A binder for this site on the ribonuclease VapC from Nocardia has to match a mixed surface. Nonpolar side chains project from the target's helices, while the loops beside them present charges and backbone groups. Covering the former releases water, whereas covering the latter strips away water that must be replaced by suitable partners. The binder here is a minibinder of 71 residues, with an N-terminal loop and three helices. All structures, and all effects on binding, are computed rather than measured.

Target sequence: MDRAVGGSGVTVFLDTNVLVRHLTQDPPEMGKRATAFLAEAEELYLPDLILAETVYVLQSVYRVERPQVAALARVIIGSRNIISDDPALLIRTIDVYEHHRLSFADAYLVALAEADPGSSIASFDRGIDRVKSISRVEPVGFGSAD

Starting binder sequence: QRYPLTEEEQKGIIKALEDFYKKLEDAEAAGDDEARERYALTRKIMTNLFGLFAGQNELFARLFREFLRRQ

Folding the sequences together gives this model.
Amino acid sequence: MDRAVGGSGVTVFLDTNVLVRHLTQDPPEMGKRATAFLAEAEELYLPDLILAETVYVLQSVYRVERPQVAALARVIIGSRNIISDDPALLIRTIDVYEHHRLSFADAYLVALAEADPGSSIASFDRGIDRVKSISRVEPVGFGSAD
Amino acid sequence: QRYPLTEEEQKGIIKALEDFYKKLEDAEAAGDDEARERYALTRKIMTNLFGLFAGQNELFARLFREFLRRQ
């Protein structure tokens, strides 16, 4: 039985664990198979959520430091066989993540708001204020607006 | 969509590599065994990513060879 996975004309959705098995080579047998698959694939679709999970796993599980996580993410987004919905949005997300030291989720929200002039971000996270290109509004409770 | 990295983005990747090796050297000088172990895993992860894409881009091929040389 021969199965053309990741071949021309067939979209393959990439899961976080395939990237992680390749990157860590742990366990070695799965790592070897992940490497061969990634090397042979011509077109892999990377959903935004899978990139977010990959960033989280690298930072939180493998303790990779922020500048190296950002570099790894940029390499993944910039690979010729990786397809994403809006790679410029993801690159801006990684820029914000690295330089303003926000979580990926907050950086992604910032990048979205930047692309929508006049918008604002409802958040309790004051760290978002470090990004001067967007506005944060802090939710206020009923009867306590000041 | 595909995204060829800009020259500025490529320079940022190079800087992240240089910063990493400085941290590894500092951890060795300080005798920080936990940091050294953590940085060993980071080196492995970075080497594997650049090696995967080495055939696609001369920058990635150069970075991959540099990681191999520093082992």

The binder's N-terminal loop runs past target S84 and P87, its helix 1 faces target Q68 and A71, and its helix 2 stretches from target R63 across to R80. Each mutant is compared with the reference, meaning the best design so far, which at first is the starting sequence. Substitutions are always in the binder.

The first mutant combines R36A and F67A, and is predicted to bind more tightly. Neither position 36 in helix 2 nor position 67 in helix 3 has a lasting contact with the target, before or after. Binder Q56 gains contact with target S79, but the contacts do not really explain the result, and neither substitution can be credited alone. Both are carried forward in the new reference.

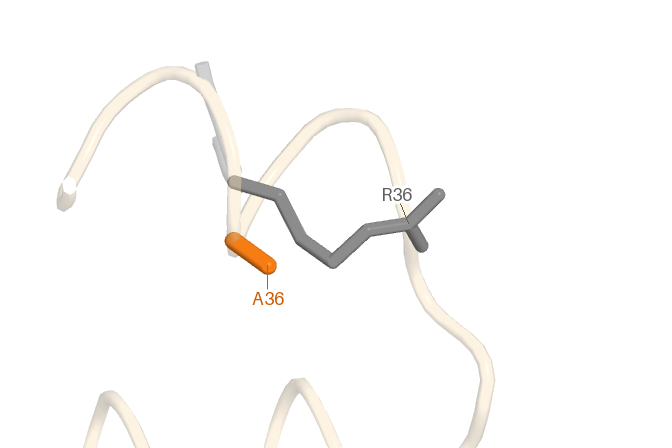
R36A, with the old side chain gray and the new one orange; target residues, blue in the close-ups, are too distant to appear here. Dashes in these pictures mark polar contacts in a single prediction; some don't hold up in repeat predictions, and the text doesn't count them.

With L5V and N48I, predicted binding is much weaker. In the binder's loop, L5 rests against target R74 and G78, which the shorter valine hardly reaches. In helix 2, N48 hydrogen-bonds through its backbone to target H22 and also bonds to the backbone of target L23. Isoleucine touches target H22, L23 and Q25 but makes neither bond. Poorer reach and lost polar pairing may both contribute.

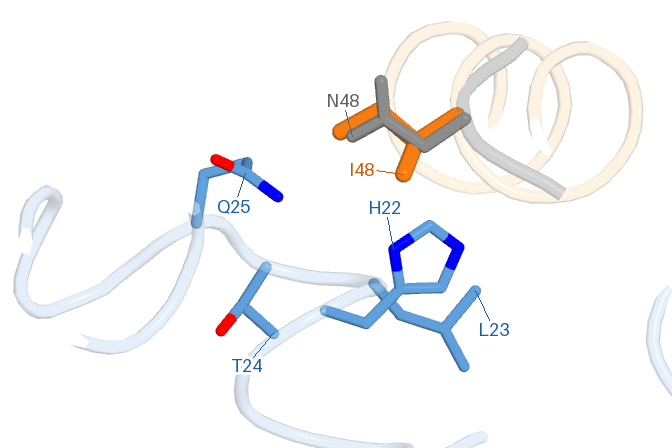
N48I beside target H22, L23, T24 and Q25.

Pairing T6S with L49M is expected to reduce affinity. Loop position 6 stays off the target with either residue. L49, in helix 2, sits among target L23, L72, V75 and I76, and methionine keeps these neighbours, although binder M46 loses target L72. A flexible, unbranched chain may fill this hollow less well than leucine, but an effect of T6S cannot be excluded.

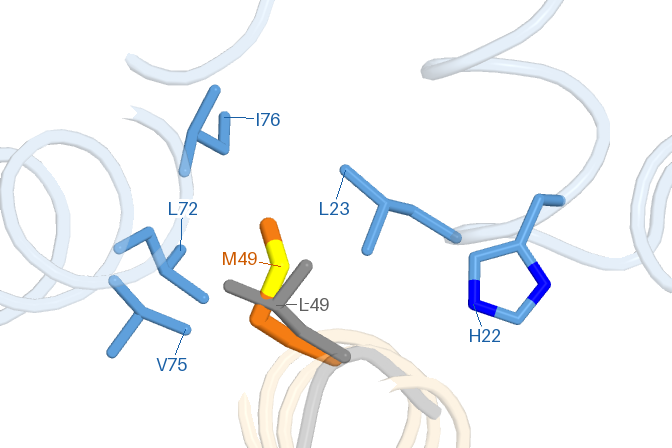
L49M among target H22, L23, L72, V75 and I76.

The mutant carrying I13R and F53M is predicted to be severely damaging. In the reference, I13 of helix 1 lies against target A71, R74 and V75, and F53 of helix 2 against target V75 and S79. The mutant cannot be placed reliably on the target, so its contacts are unknown. Arginine would plausibly be ill suited to a nonpolar spot beside target R74, and methionine gives up a flat ring.

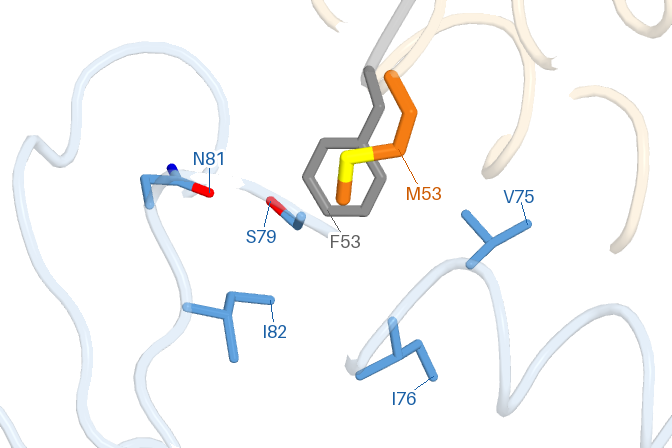
F53M with target V75, I76, S79, N81 and I82.

R2M together with F60L reduces predicted binding. R2, in the binder's loop, forms a salt bridge with target E43 and a hydrogen bond to the backbone of target R80. Methionine touches target R80 and I83 but supplies neither polar interaction. In helix 3, F60 covers target V75 and G78, whereas leucine only grazes V75. Binder F53 also loses target V75 while gaining I82, so the cost may be spread over several positions.

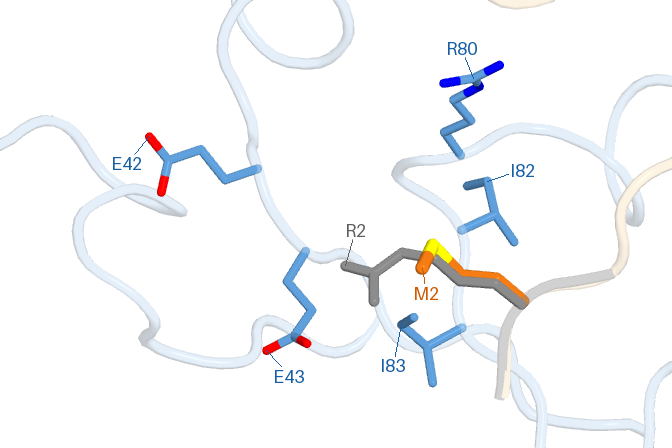
R2M near target E42, E43, R80, I82 and I83.

The single mutant Y3W is predicted to bind more weakly. Y3 lies in the binder's loop against target P87, A88 and I91, and tryptophan keeps P87 and I91 only. Its neighbours suffer too: Q1 loses its backbone hydrogen bond with target S84, R2 its salt bridge with target E43, and L5 its contact with target R74. The larger ring probably unsettles the whole loop.

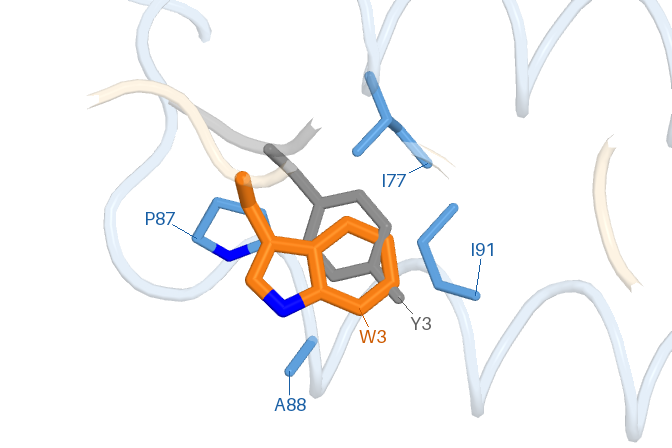
Y3W against target I77, P87, A88 and I91.

For L5Y with L49A, predicted binding is reduced. Tyrosine keeps the contacts of L5 with target R74 and G78, reaches target I91 and hydrogen-bonds to the R74 backbone. Alanine at 49, however, only skims the nonpolar hollow that leucine fills, and binder I13 loses target A71 and V75. The emptied hollow probably outweighs any benefit from the tyrosine, though the two effects are not separated.

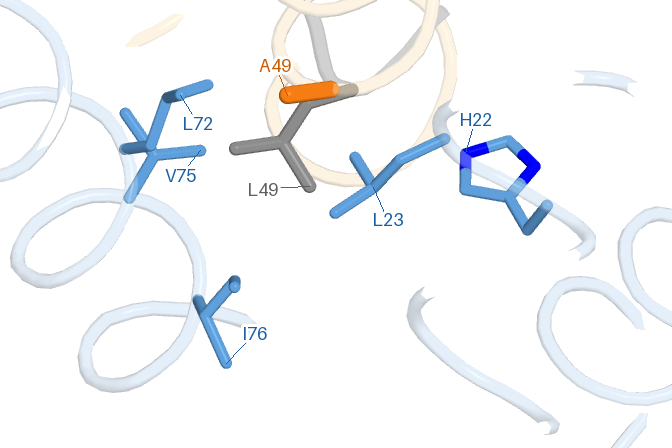
L49A facing target H22, L23, L72, V75 and I76.

Introducing L41V and I45E into helix 2 is expected to reduce affinity greatly. In the reference, L41 leans on target Y62, and I45 nestles among target L23, T24, L58, Y62 and L72. No trustworthy arrangement of the complex emerges for the mutant. A likely reason is that glutamate would have to shed its water in largely nonpolar surroundings, although the shorter valine may add to the loss.

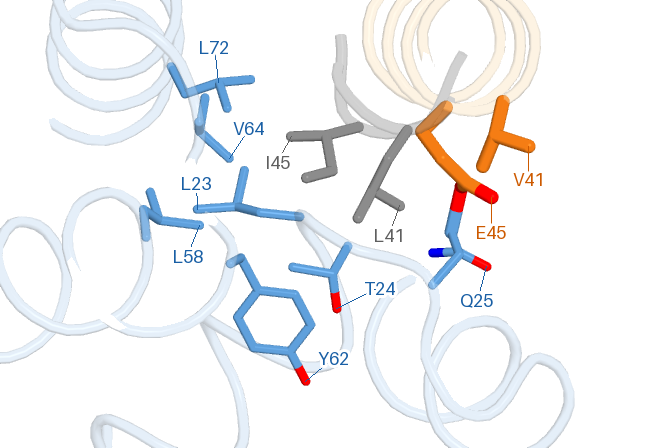
I45E and L41V with target L23, T24, L58, Y62 and L72.

A mutant with R2W and F53H is predicted to bind far more weakly. Tryptophan touches target R80 but lacks arginine's salt bridge and hydrogen bond. Histidine hydrogen-bonds to target S79 yet leaves target V75, which phenylalanine covers. Binder Q56 also parts from target S79, and Q1 loses its bond to target S84. One new hydrogen bond seems poor compensation for these losses.

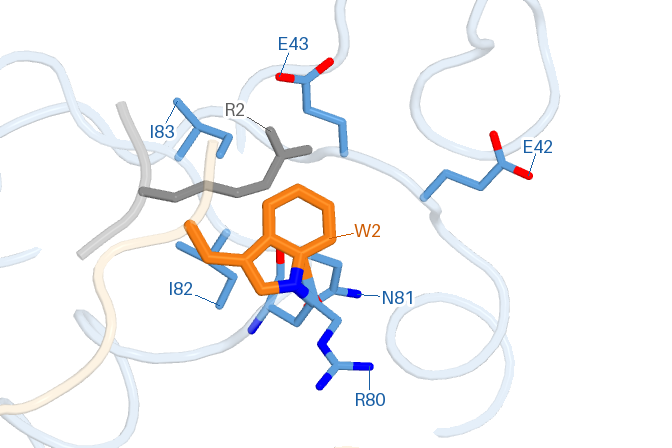
R2W near target E42, E43, R80, N81, I82 and I83.

When I13D is combined with L52E, predicted binding falls steeply. Aspartate forms a salt bridge with target R74, but gives up isoleucine's contact with target V75 and approaches the like charge of target E98. Glutamate in helix 2 keeps leucine's neighbours, target H22, L38 and A39, and bonds to the A39 backbone. Several contacts of the binder's loop disappear. The new polar pairs probably fail to repay the cost of partly burying carboxylates.

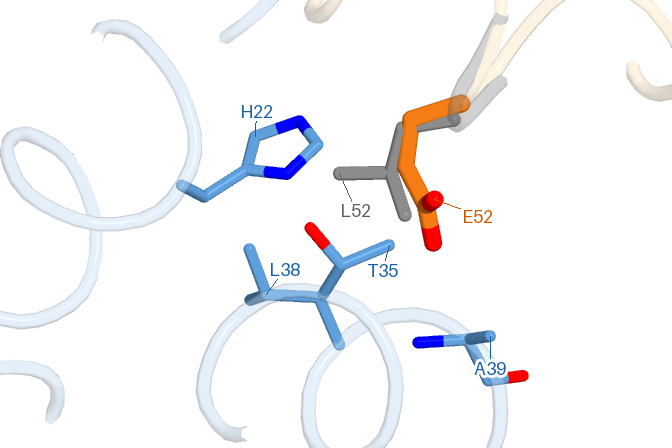
L52E beside target H22, T35, L38 and A39.

On its own, F53H is predicted to be damaging. Histidine again exchanges contact with target V75 for a hydrogen bond to target S79, while binder Q56 loses its hydrogen bonds to target S79 and N81. The polar ring may be competing with Q56 while leaving a nonpolar patch less covered. The loss is smaller than with R2W present, which suggests that R2W carries its own cost.

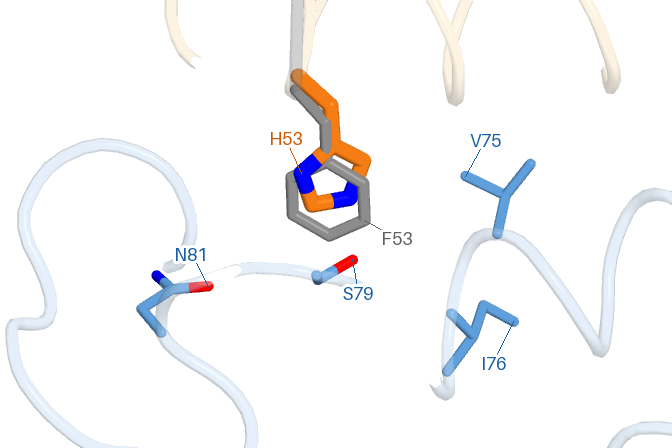
F53H with target V75, I76, S79 and N81.

R2M paired with F60Q gives weaker predicted binding. Methionine touches only target R80, without arginine's link to target E43. Glutamine merely brushes target V75 and S79, where phenylalanine covers V75 and G78, and binder F53 again slips off target V75. Both mutants containing R2M also alter position 60, so the blame cannot be divided between them.

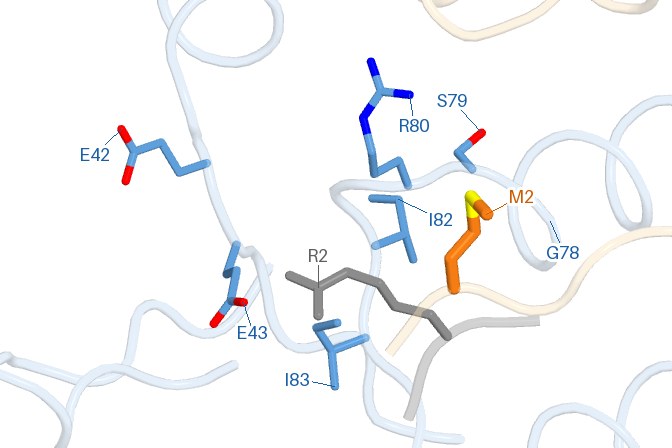
R2M with target E43, G78, S79, R80 and I83.

The combination of Y39N and F53Y, both in helix 2, is expected to enhance affinity. Y39 has only a marginal contact with target E65 in the reference, and asparagine has no persistent partner. Tyrosine at 53 preserves phenylalanine's contacts with target V75 and S79. Some contacts elsewhere are lost, including that of binder L5 with target R74, so the contacts leave the gain unexplained. Both substitutions enter the reference, with neither singled out.

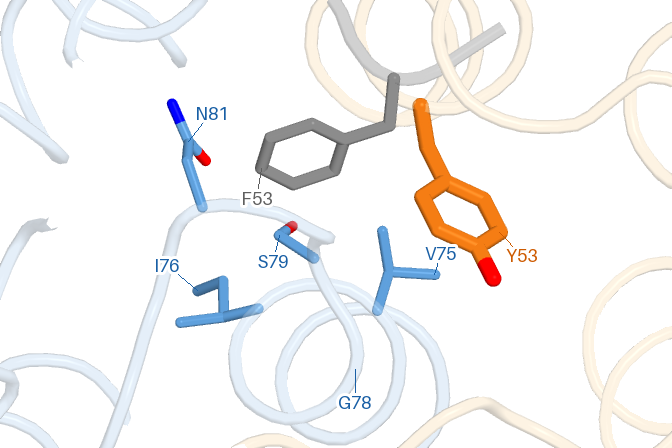
F53Y beside target V75, I76, G78, S79 and N81.

With I45A and L52A, the binder is predicted to bind much more weakly. Alanine at 45 retains target L23 and L72 and makes a backbone hydrogen bond with L23, but no longer reaches target T24, L58 or Y62. Alanine at 52 abandons target H22, L38 and A39. Binder K44 and N48 also lose their hydrogen bonds, suggesting that the large nonpolar side chains help seat helix 2 for its polar contacts.

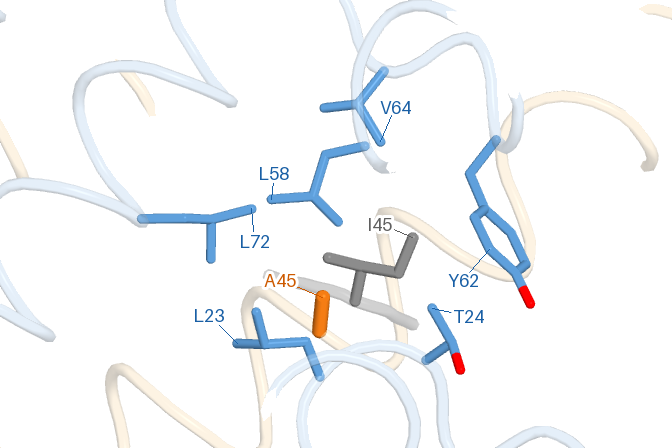
I45A among target L23, T24, L58, Y62, V64 and L72.

F20N, in helix 1, is predicted to be advantageous. Phenylalanine and asparagine both lie against target Q68, and binder L5 regains contact with target R74. A small amide may suit this polar neighbour better than a bulky nonpolar ring, though no new hydrogen bond appears. Here the gain belongs to a single substitution, and the mutant becomes the reference.

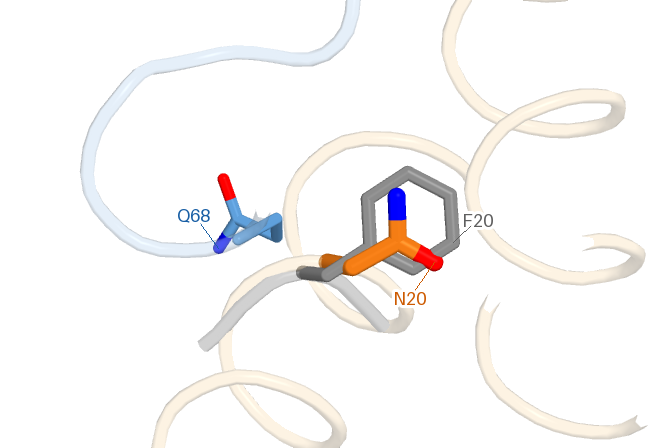
F20N next to target Q68.

K23Q leaves predicted binding essentially unchanged. Binder K23, in helix 1, forms a salt bridge with target E65, whereas glutamine makes only glancing contact with target E65 and Q68. The bridge apparently contributes little overall, as is common where water can solvate both charges. The reference keeps its lysine.

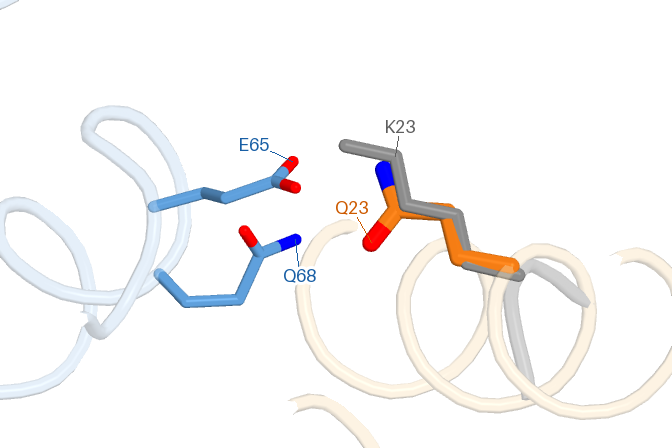
K23Q near target E65 and Q68.

Together, E25K and R43H are predicted to be tolerated, with no clear gain or loss. Binder positions 25 in helix 1 and 43 in helix 2 have no regular target partner in either form, which probably explains why even a charge reversal passes unnoticed. Binder K23 loses some contact with target E65. Neither substitution is kept.

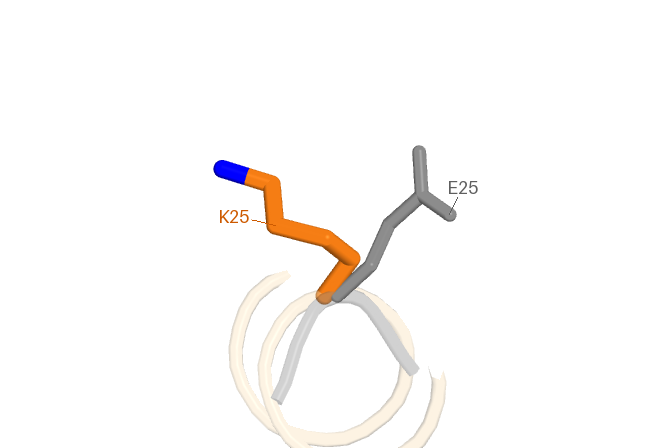
E25K, with no target residue near enough to be drawn.

After Y53H, predicted binding is about the same, and the reference retains tyrosine. Histidine loses tyrosine's contact with target S79 but stays on target V75. Compare the earlier F53H mutants, in which it bonds to S79 and leaves V75. Keeping V75 covered may be what matters, though the binder now also differs at positions 20 and 39, and the contacts do not reveal why histidine settles differently.

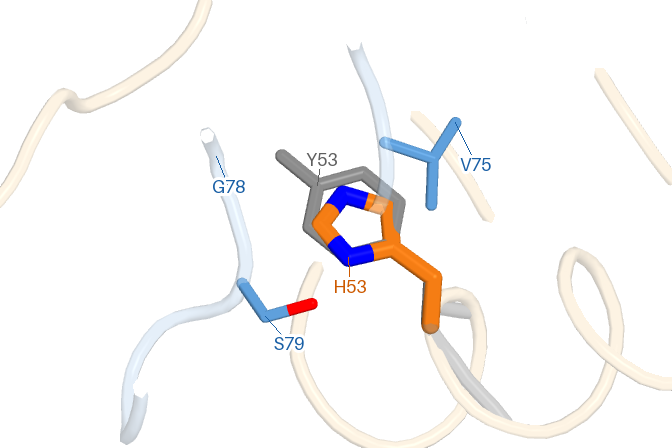
Y53H with target V75, G78 and S79.

The best design overall is the reference carrying F20N, R36A, Y39N, F53Y and F67A. It is predicted to bind far more tightly than the starting binder, and its interface is modelled with confidence.

Final binder sequence: QRYPLTEEEQKGIIKALEDNYKKLEDAEAAGDDEAAERNALTRKIMTNLFGLYAGQNELFARLFREALRRQ

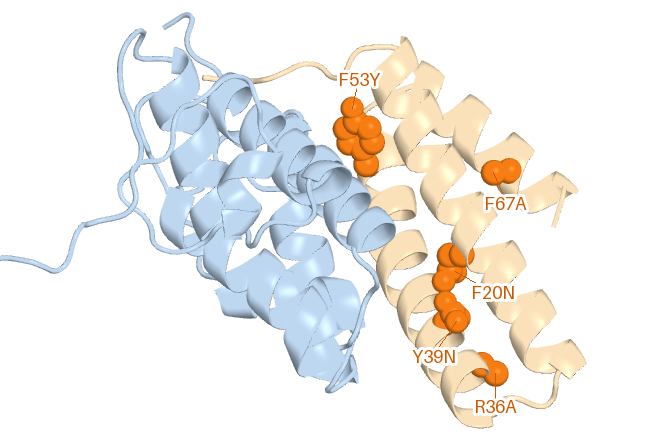
The whole final complex, with the target pale blue, the binder pale orange and the side chains that differ from the start as orange spheres.

For this target, the predictions favor a ridge of full-sized nonpolar side chains on binder helix 2: I45 against target L23, Y62 and L72, L49 against target L23, L72, V75 and I76, and L52 against target L38 and A39. Binder I13 and an aromatic ring at 53 complete the cover around target V75. Mutants that put charges at 13, 45 or 52, or alanine at 45, 49 or 52, all have weaker predicted binding, as do those replacing binder F60. Since these changes come in pairs, the pattern is firmer than the verdict on any one position.

Around that core, the predictions favor keeping binder N48 for its bond to the target backbone, R2 for target E43, and tyrosine rather than the bulkier tryptophan at 3. At the polar edge near target E65 and Q68, they prefer asparagine to phenylalanine at binder position 20, accept it at 39, and do not require the salt bridge from K23. Above all, they favor keeping the nonpolar centre filled, and avoid trading that cover for an extra hydrogen bond or a buried charge.